Side-chain replacements in a nanobody against an Ignavigranum ruoffiae pyrophosphohydrolase

The surface this nanobody covers on the (deoxy)nucleoside triphosphate pyrophosphohydrolase of Ignavigranum ruoffiae has three parts. Strands and an adjoining loop present valines, tyrosines and a phenylalanine, with basic residues nearby. Another loop offers a leucine between two small residues, and a partly helical stretch carries an aspartate among nonpolar side chains.

The target sequence is: MFIKTINVVAAAIYNDRDQILCFQRGPGRSLAGLWEFPGGKIDPGESQKEALIREIKEELKAELIISQYIGEAAYDYDFGRVEMKLYSATITDNQYQLTEHLQAKWVDRSQLMSLDWAPVDIPLAQELMTKKNL

The starting nanobody, a VHH of 122 residues, is: EVQLVESGGGLVQPGGSLRLSCAASGFDFGLYAMSWVRQAPGKGLEWVADILHISLQTYYVDSVKGRFTISRDNAKKSLYLQMNSLRAEDTAVYYCARVAVPPGGEPIIDHRGQGTLVTVSS

In silico complex, binder last:
Amino acid sequence: MFIKTINVVAAAIYNDRDQILCFQRGPGRSLAGLWEFPGGKIDPGESQKEALIREIKEELKAELIISQYIGEAAYDYDFGRVEMKLYSATITDNQYQLTEHLQAKWVDRSQLMSLDWAPVDIPLAQELMTKKNL
Amino acid sequence: EVQLVESGGGLVQPGGSLRLSCAASGFDFGLYAMSWVRQAPGKGLEWVADILHISLQTYYVDSVKGRFTISRDNAKKSLYLQMNSLRAEDTAVYYCARVAVPPGGEPIIDHRGQGTLVTVSS
Repeated sequence: MFIKTINVVAAAIYNDRDQILCFQRGPGRSLAGLWEFPGGKIDPGESQKEALIREIKEELKAELIISQYIGEAAYDYDFGRVEMKLYSATITDNQYQLTEHLQAKWVDRSQLMSLDWAPVDIPLAQELMTKKNL
Repeated sequence: EVQLVESGGGLVQPGGSLRLSCAASGFDFGLYAMSWVRQAPGKGLEWVADILHISLQTYYVDSVKGRFTISRDNAKKSLYLQMNSLRAEDTAVYYCARVAVPPGGEPIIDHRGQGTLVTVSS
């Protein structure tokens, strides 16, 4: 069996109050409740930023304005390795509609680790807490 | 190096109680959501209960609500399942499971133990 690497890009959406918009995964029957940064897989032929804009429009019906690269994390699952890159961003007028997530919350950046993050998101949430500028 | 070791299974009469324990090692237990899953003879795996790692929020399959209580002690790296008002249909091998949720994917069990057998029989 080949080890598969899955490349994912995600957004840390912020506002003028130094809060991050965090998303709770939809109501999966047995495992709802984990939090994540919104995003998804990079399709063949897409750049990271193209994929991120597409995913945010699909998931949130929002117009994403990418600011800067924050960092990356990787997690080894039984099915393969996931590598996630995180960008800070804003959305036009702070407007969004949830299409797949159960809920979303603006969370003070200092309080990010109060959420039940999915494993690959944990190092990125920790890094966001220490970032000087978004 | 992830290890999950279940204990506490046994033979019990209908209406009885059992408490299952799971000792975890080889990972940062307090950063992971955990589950109990079970497998009845000749059937596939069924999720029974979940507990989150920070909020300690719990979720249960409908058939066990009000009868089973999942809990955890992060300092002892332990997961528990208190099972009350047991029924014959609760007979299964019960597994402690570490849950992973891939970005954009469905939740999976990325590790489980060998299981502990619970038999509910007259």

Residues are numbered sequentially along each chain, not by an antibody scheme. All structures and outcomes here come from computation, not from experiment.

At the start, the binder's CDR2 gathers around target Asp116, CDR1 lies against target Tyr75, Pro119 and Ile122, and CDR3 spreads over the strands and neighbouring loops. Each round modifies the best design so far, the baseline, and is compared with it.

The first round is L31Y/S55Y. Binder Leu31 in CDR1 rests on target Ile122, while Ser55 in CDR2 hydrogen-bonds to target Asp116 through both backbone and side chain. The prediction is a large regression from the baseline. The variant has no reliable pose, so its contacts cannot be read. A tyrosine may be too bulky for the serine's place, but either replacement could be responsible.

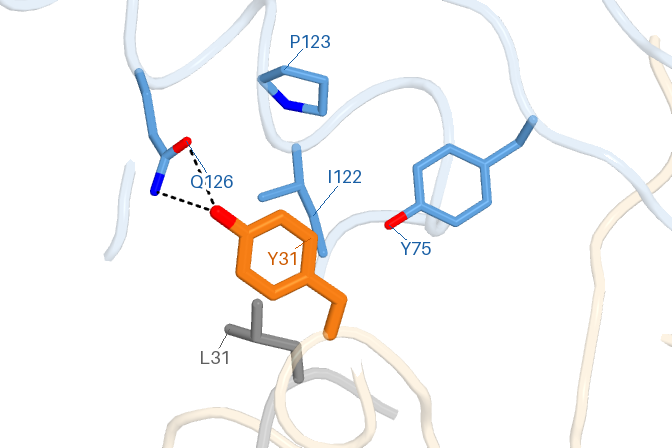
L31Y is shown with target Tyr75, Ile122, Pro123 and Gln126, the old side chain in gray, the new one in orange and target residues in blue. In every panel, a dashed line is a polar contact in that particular model; the text follows the consensus of the predictions, so the two can differ.

Next comes L52P/A100V. Binder Leu52 lies against target Asp116, and Ala100 in CDR3 against target Tyr77. The pair is predicted to hinder binding severely, and no convincing complex emerges. Proline could distort the CDR2 backbone, or valine could crowd the tyrosine; the two effects cannot be separated.

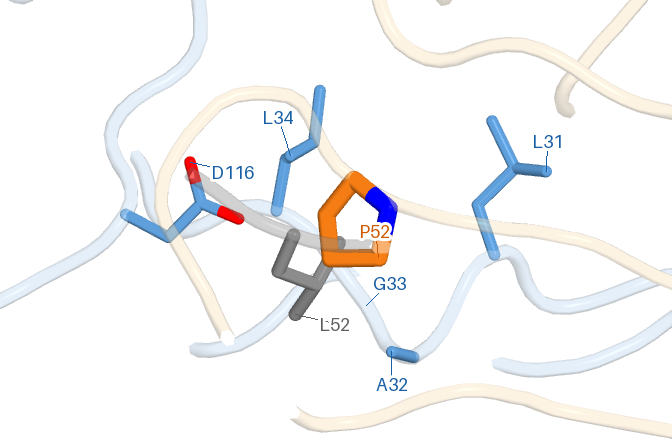
L52P is shown with target Leu31, Ala32, Gly33, Leu34 and Asp116.

In S55T/R98F, the binder exchanges the serine bonded to target Asp116 and a CDR3 arginine that has no steady target contact in this baseline. Modelled binding deteriorates. Thr55 keeps the serine's hydrogen bonds, and Phe98 only grazes target Tyr75. Elsewhere, binder His53 loses its bond to the backbone of target Trp117, and binder Asp110 comes close to target Asp78. Removing the arginine may leave that repulsion between acids uncompensated.

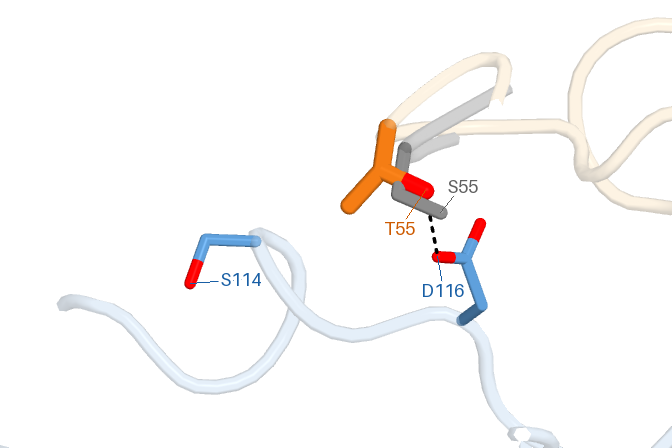
S55T is shown with target Ser114 and Asp116.

P103Y replaces a CDR3 proline that sits on target Val8 and Val82. Under this replacement, predicted affinity goes down. The binder cannot be placed with confidence, but a plausible reading is that the compact ring both fits the valines and shapes the loop in a way tyrosine cannot.

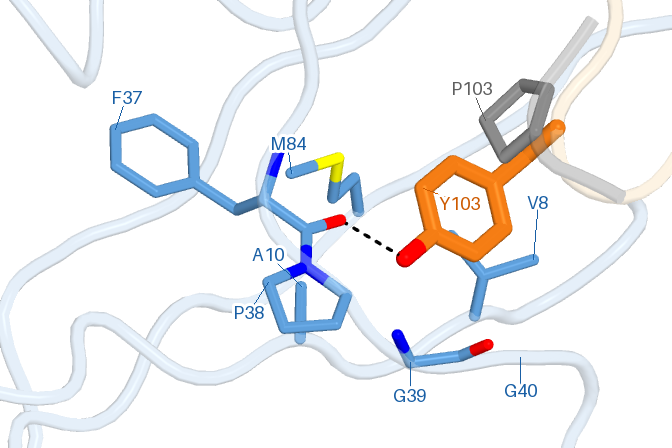
P103Y is shown with target residues including Val8, Phe37 and Met84.

G104Q/D110R alters two lightly engaged CDR3 residues: Gly104 brushes target Arg25, and Asp110 brushes target Asp78. With both replacements in place, binding is expected to be weaker than for the baseline. An arginine near an aspartate looks attractive on paper, but the pose is too uncertain to show such a pairing or to explain the loss.

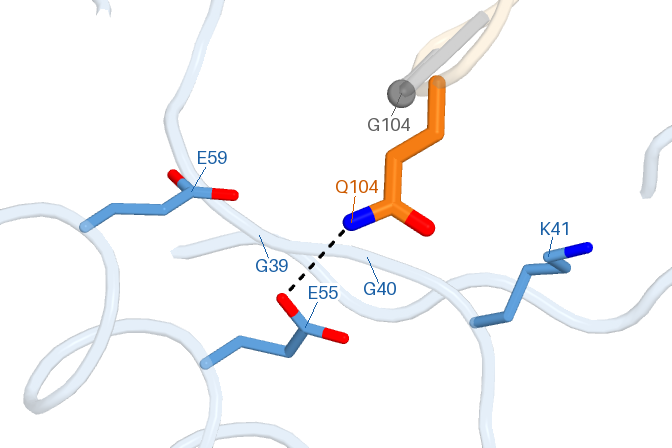
G104Q is shown with target Gly39, Gly40, Lys41, Glu55 and Glu59.

D50S/I54Y falls within CDR2. Binder Asp50 lies against target Ser30 and Leu31 and hydrogen-bonds to the latter's backbone. Binder Ile54 covers target Ser114, Leu115 and Asp116, with a backbone bond to the aspartate. Together the replacements compromise computed affinity. Ser50 hardly reaches the target loop, and Tyr54 keeps the backbone bond but packs only against target Ser114. Thinner contact at both sites probably outweighs a new backbone bond from binder Val101 to target Tyr77.

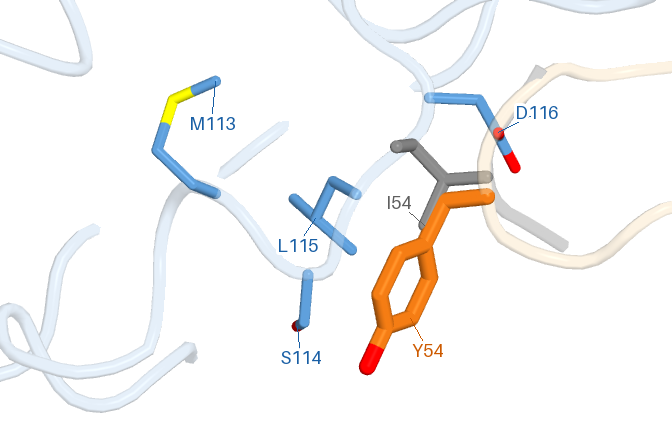
I54Y is shown with target Met113, Ser114, Leu115 and Asp116.

S55F/Y59W removes the binder hydroxyl that bonds to target Asp116 and enlarges the CDR2 aromatic resting on target Ala32. The computed result is a steep fall from the baseline, with no trustworthy pose. Both variants with an aromatic ring at position 55 fare badly, which suggests that the site suits a small polar residue, although neither tests it alone.

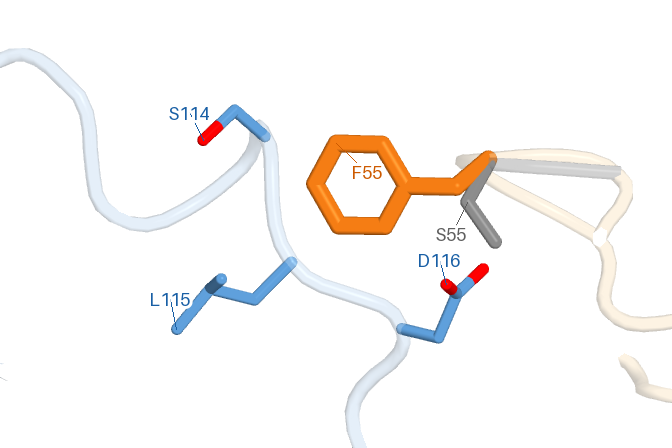
S55F, laid onto the earlier design's pose, is shown with target Ser114, Leu115 and Asp116.

D50L changes only the binder aspartate that meets target Ser30 and Leu31. For this binder, it is predicted to hinder binding. Leu50 makes just a glancing contact with target Ala32. Leucine is close to aspartate in size but its side chain cannot hydrogen-bond, and the earlier serine is polar but shorter, so this loop seems to need polarity and reach together.

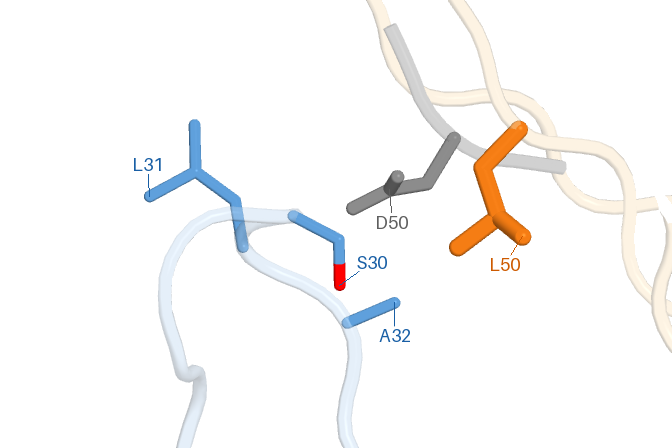
D50L is shown with target Ser30, Leu31 and Ala32.

H53I replaces a CDR2 histidine that leans on target Asp116, bonds to it through the main chain, and also hydrogen-bonds to the backbone of target Trp117. Predicted binding deteriorates sharply. There is no dependable pose to inspect, but a side chain branched so near the backbone may crowd or strain the turn that holds the aspartate.

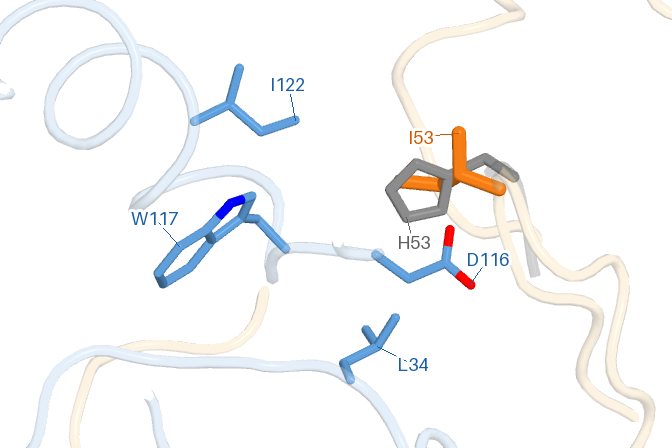
H53I is shown with target Leu34, Asp116, Trp117 and Ile122.

P103K returns to the binder proline on target Val8 and Val82. Computed affinity goes down. Lys103 still touches target Val8, and it adds a hydrogen bond to the backbone of target Phe37 and a salt bridge with target Asp121, while the Val82 contact disappears. The new polar interactions probably do not repay the cost of stripping water from a charge and loosening the loop.

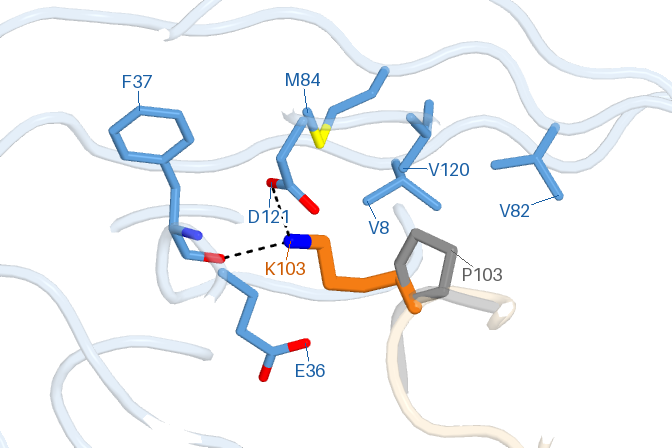
P103K is shown with target residues including Val8, Phe37, Val82 and Asp121.

H53G/V101L changes the binder histidine that engages target Asp116 and Trp117, along with the CDR3 valine lying on target Arg25 and Leu34. With these in place, predicted binding is stronger than for the baseline, and both are carried forward. Gly53 keeps only the backbone bond to Asp116, and Leu101 has the same partners as the valine. Binder Ala100 now meets target Tyr75, binder Pro102 meets target Tyr77, and binder Asp110 hydrogen-bonds to Tyr75. Leucine may seat CDR3 better, and glycine may ease the CDR2 turn where isoleucine would not, but neither can be credited alone.

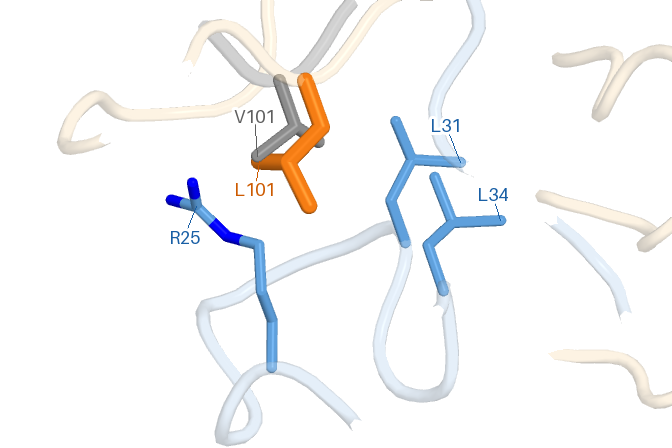
V101L is shown with target Arg25, Leu31 and Leu34.

On this new baseline, P103R/P107A replaces two CDR3 prolines, the first on target Val8 and Val82 and the second on target Leu31. The pair leaves modelled affinity badly compromised, and the binder's placement becomes uncertain. Losing both rings likely makes the loop more flexible while putting a charge against nonpolar residues.

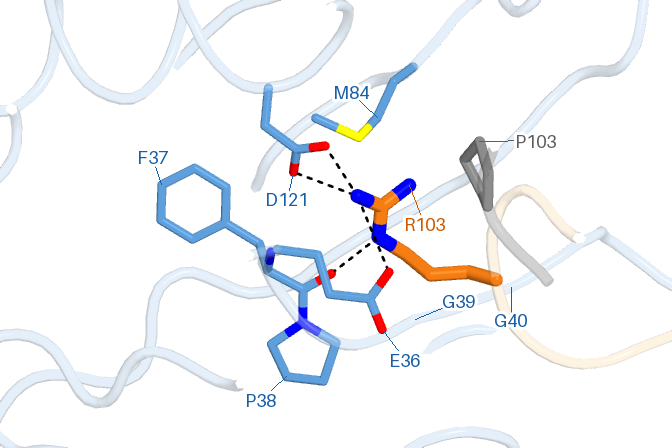
P103R is shown with target residues including Glu36, Phe37, Met84 and Asp121.

P103S/I108Q puts polar residues in place of binder Pro103, on the two target valines, and binder Ile108, which in this baseline rests on target Tyr77. The prediction is a major step back from the baseline. No reliable complex is available, so lost hydrophobic contact and a less ordered CDR3 are only a likely explanation.

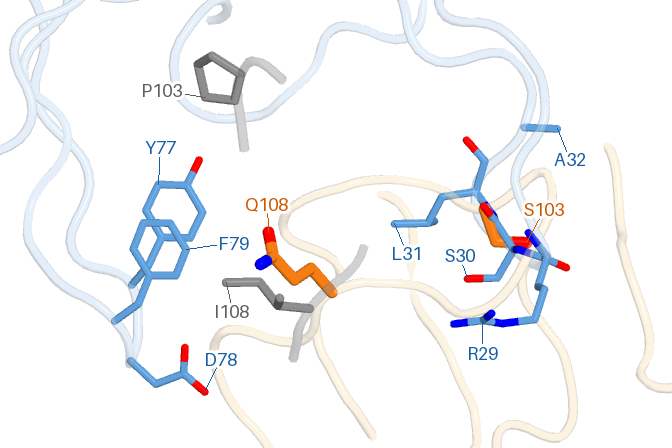
P103S/I108Q, laid onto the earlier design's pose, is shown with target Arg29 to Ala32 and Tyr77 to Phe79.

G104M gives a long side chain to the CDR3 glycine that skims target Arg25. It is predicted to help binding and joins the baseline. Met104 lies against target Lys41, while binder Pro103 gains a backbone hydrogen bond to target Arg25 and a contact with target Met84. Flexible, nonpolar methionine suits the aliphatic stem of a lysine, and it may settle the neighbouring proline more firmly. The earlier glutamine here is more polar and came with D110R, so it is not a clean comparison.

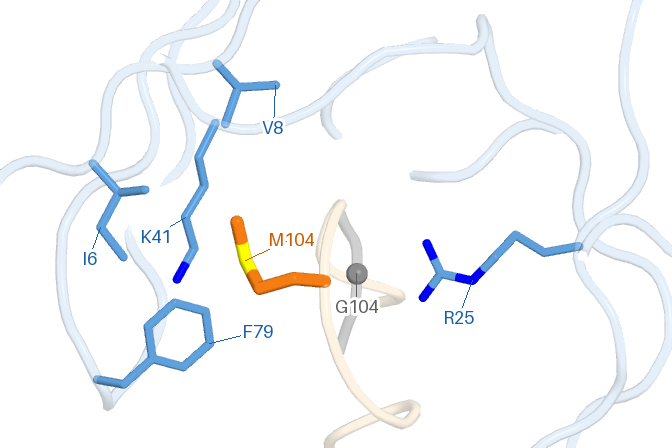
G104M is shown with target Ile6, Val8, Arg25, Lys41 and Phe79.

R98A truncates the arginine at the base of CDR3, which by now hydrogen-bonds to target Tyr75. Computed binding deteriorates greatly. Ala98 makes no lasting contact, and target Tyr77 loses both its backbone bond from binder Leu101 and its packing with binder Pro103, although binder Tyr32 picks up target Ile122. Losses so far along the loop suggest that the arginine braces CDR3, which would also fit the earlier setback involving phenylalanine.

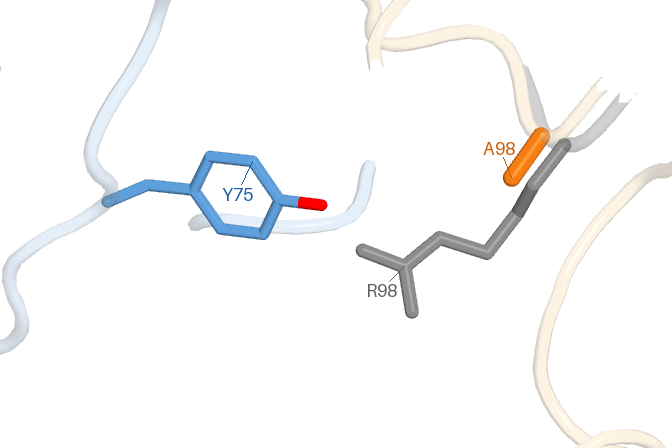
R98A is shown with target Tyr75.

Y59M replaces the CDR2 tyrosine resting on target Ala32. Predicted affinity holds about steady, and the baseline keeps its tyrosine. Met59 contacts target Leu31 instead, while binder Leu31 gains target Met113 and binder Tyr32 gains target Ile122. This looks like a trade between nonpolar contacts of similar worth.

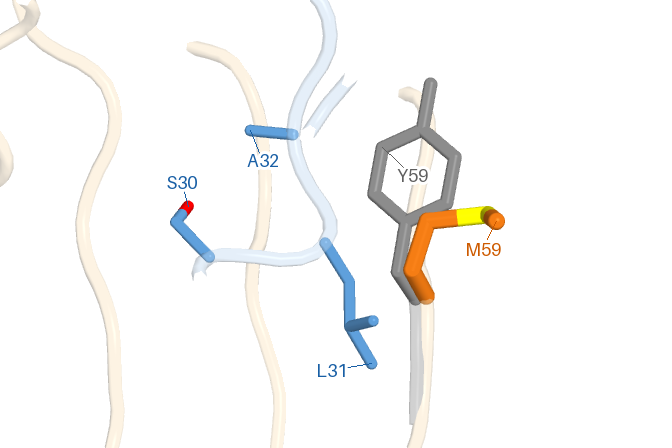
Y59M is shown with target Ser30, Leu31 and Ala32.

The best design overall carries H53G/V101L/G104M. Its predicted binding is far better than that of the starting nanobody, though the interface is modelled with only moderate confidence.

Its sequence is: EVQLVESGGGLVQPGGSLRLSCAASGFDFGLYAMSWVRQAPGKGLEWVADILGISLQTYYVDSVKGRFTISRDNAKKSLYLQMNSLRAEDTAVYYCARVALPPMGEPIIDHRGQGTLVTVSS

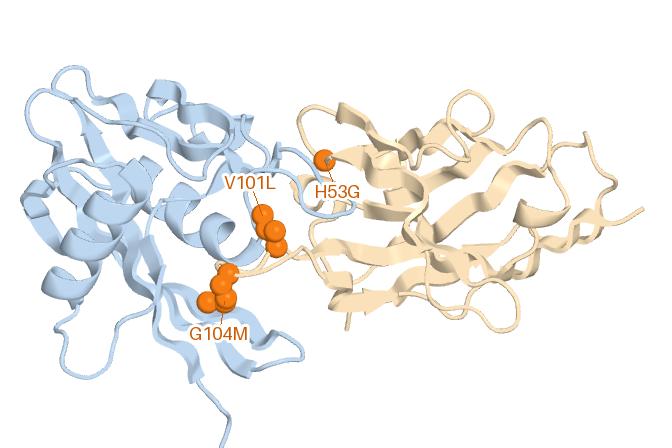
The whole final complex is shown with the target in pale blue, the binder in pale orange and the side chains that differ from the start as orange spheres.

The predictions favor a binder that holds target Asp116 with the backbone of CDR2 positions 53 to 55 and a small hydroxyl side chain at 55, with Leu52 and Ile54 packed alongside. Glycine is enough at 53. Binder position 50 does best as aspartate against the loop around target Leu31, while 59 accepts tyrosine or methionine.

In CDR3 they favor nonpolar side chains on a well-supported loop: Ala100 against the target tyrosines, Leu101 on target Arg25 and Leu34, Pro103 on target Val8, Val82 and Met84, and Met104 on target Lys41, with Arg98 bonded to target Tyr75 at the base. Single replacements give the clearest support to binder Asp50, Arg98, Pro103 and Met104. The predictions argue against leucine at 50, isoleucine at 53, removing Arg98, and giving up Pro103, even for a salt bridge. On the weaker evidence of paired replacements, they also discourage proline at 52 and aromatic rings at 54 or 55.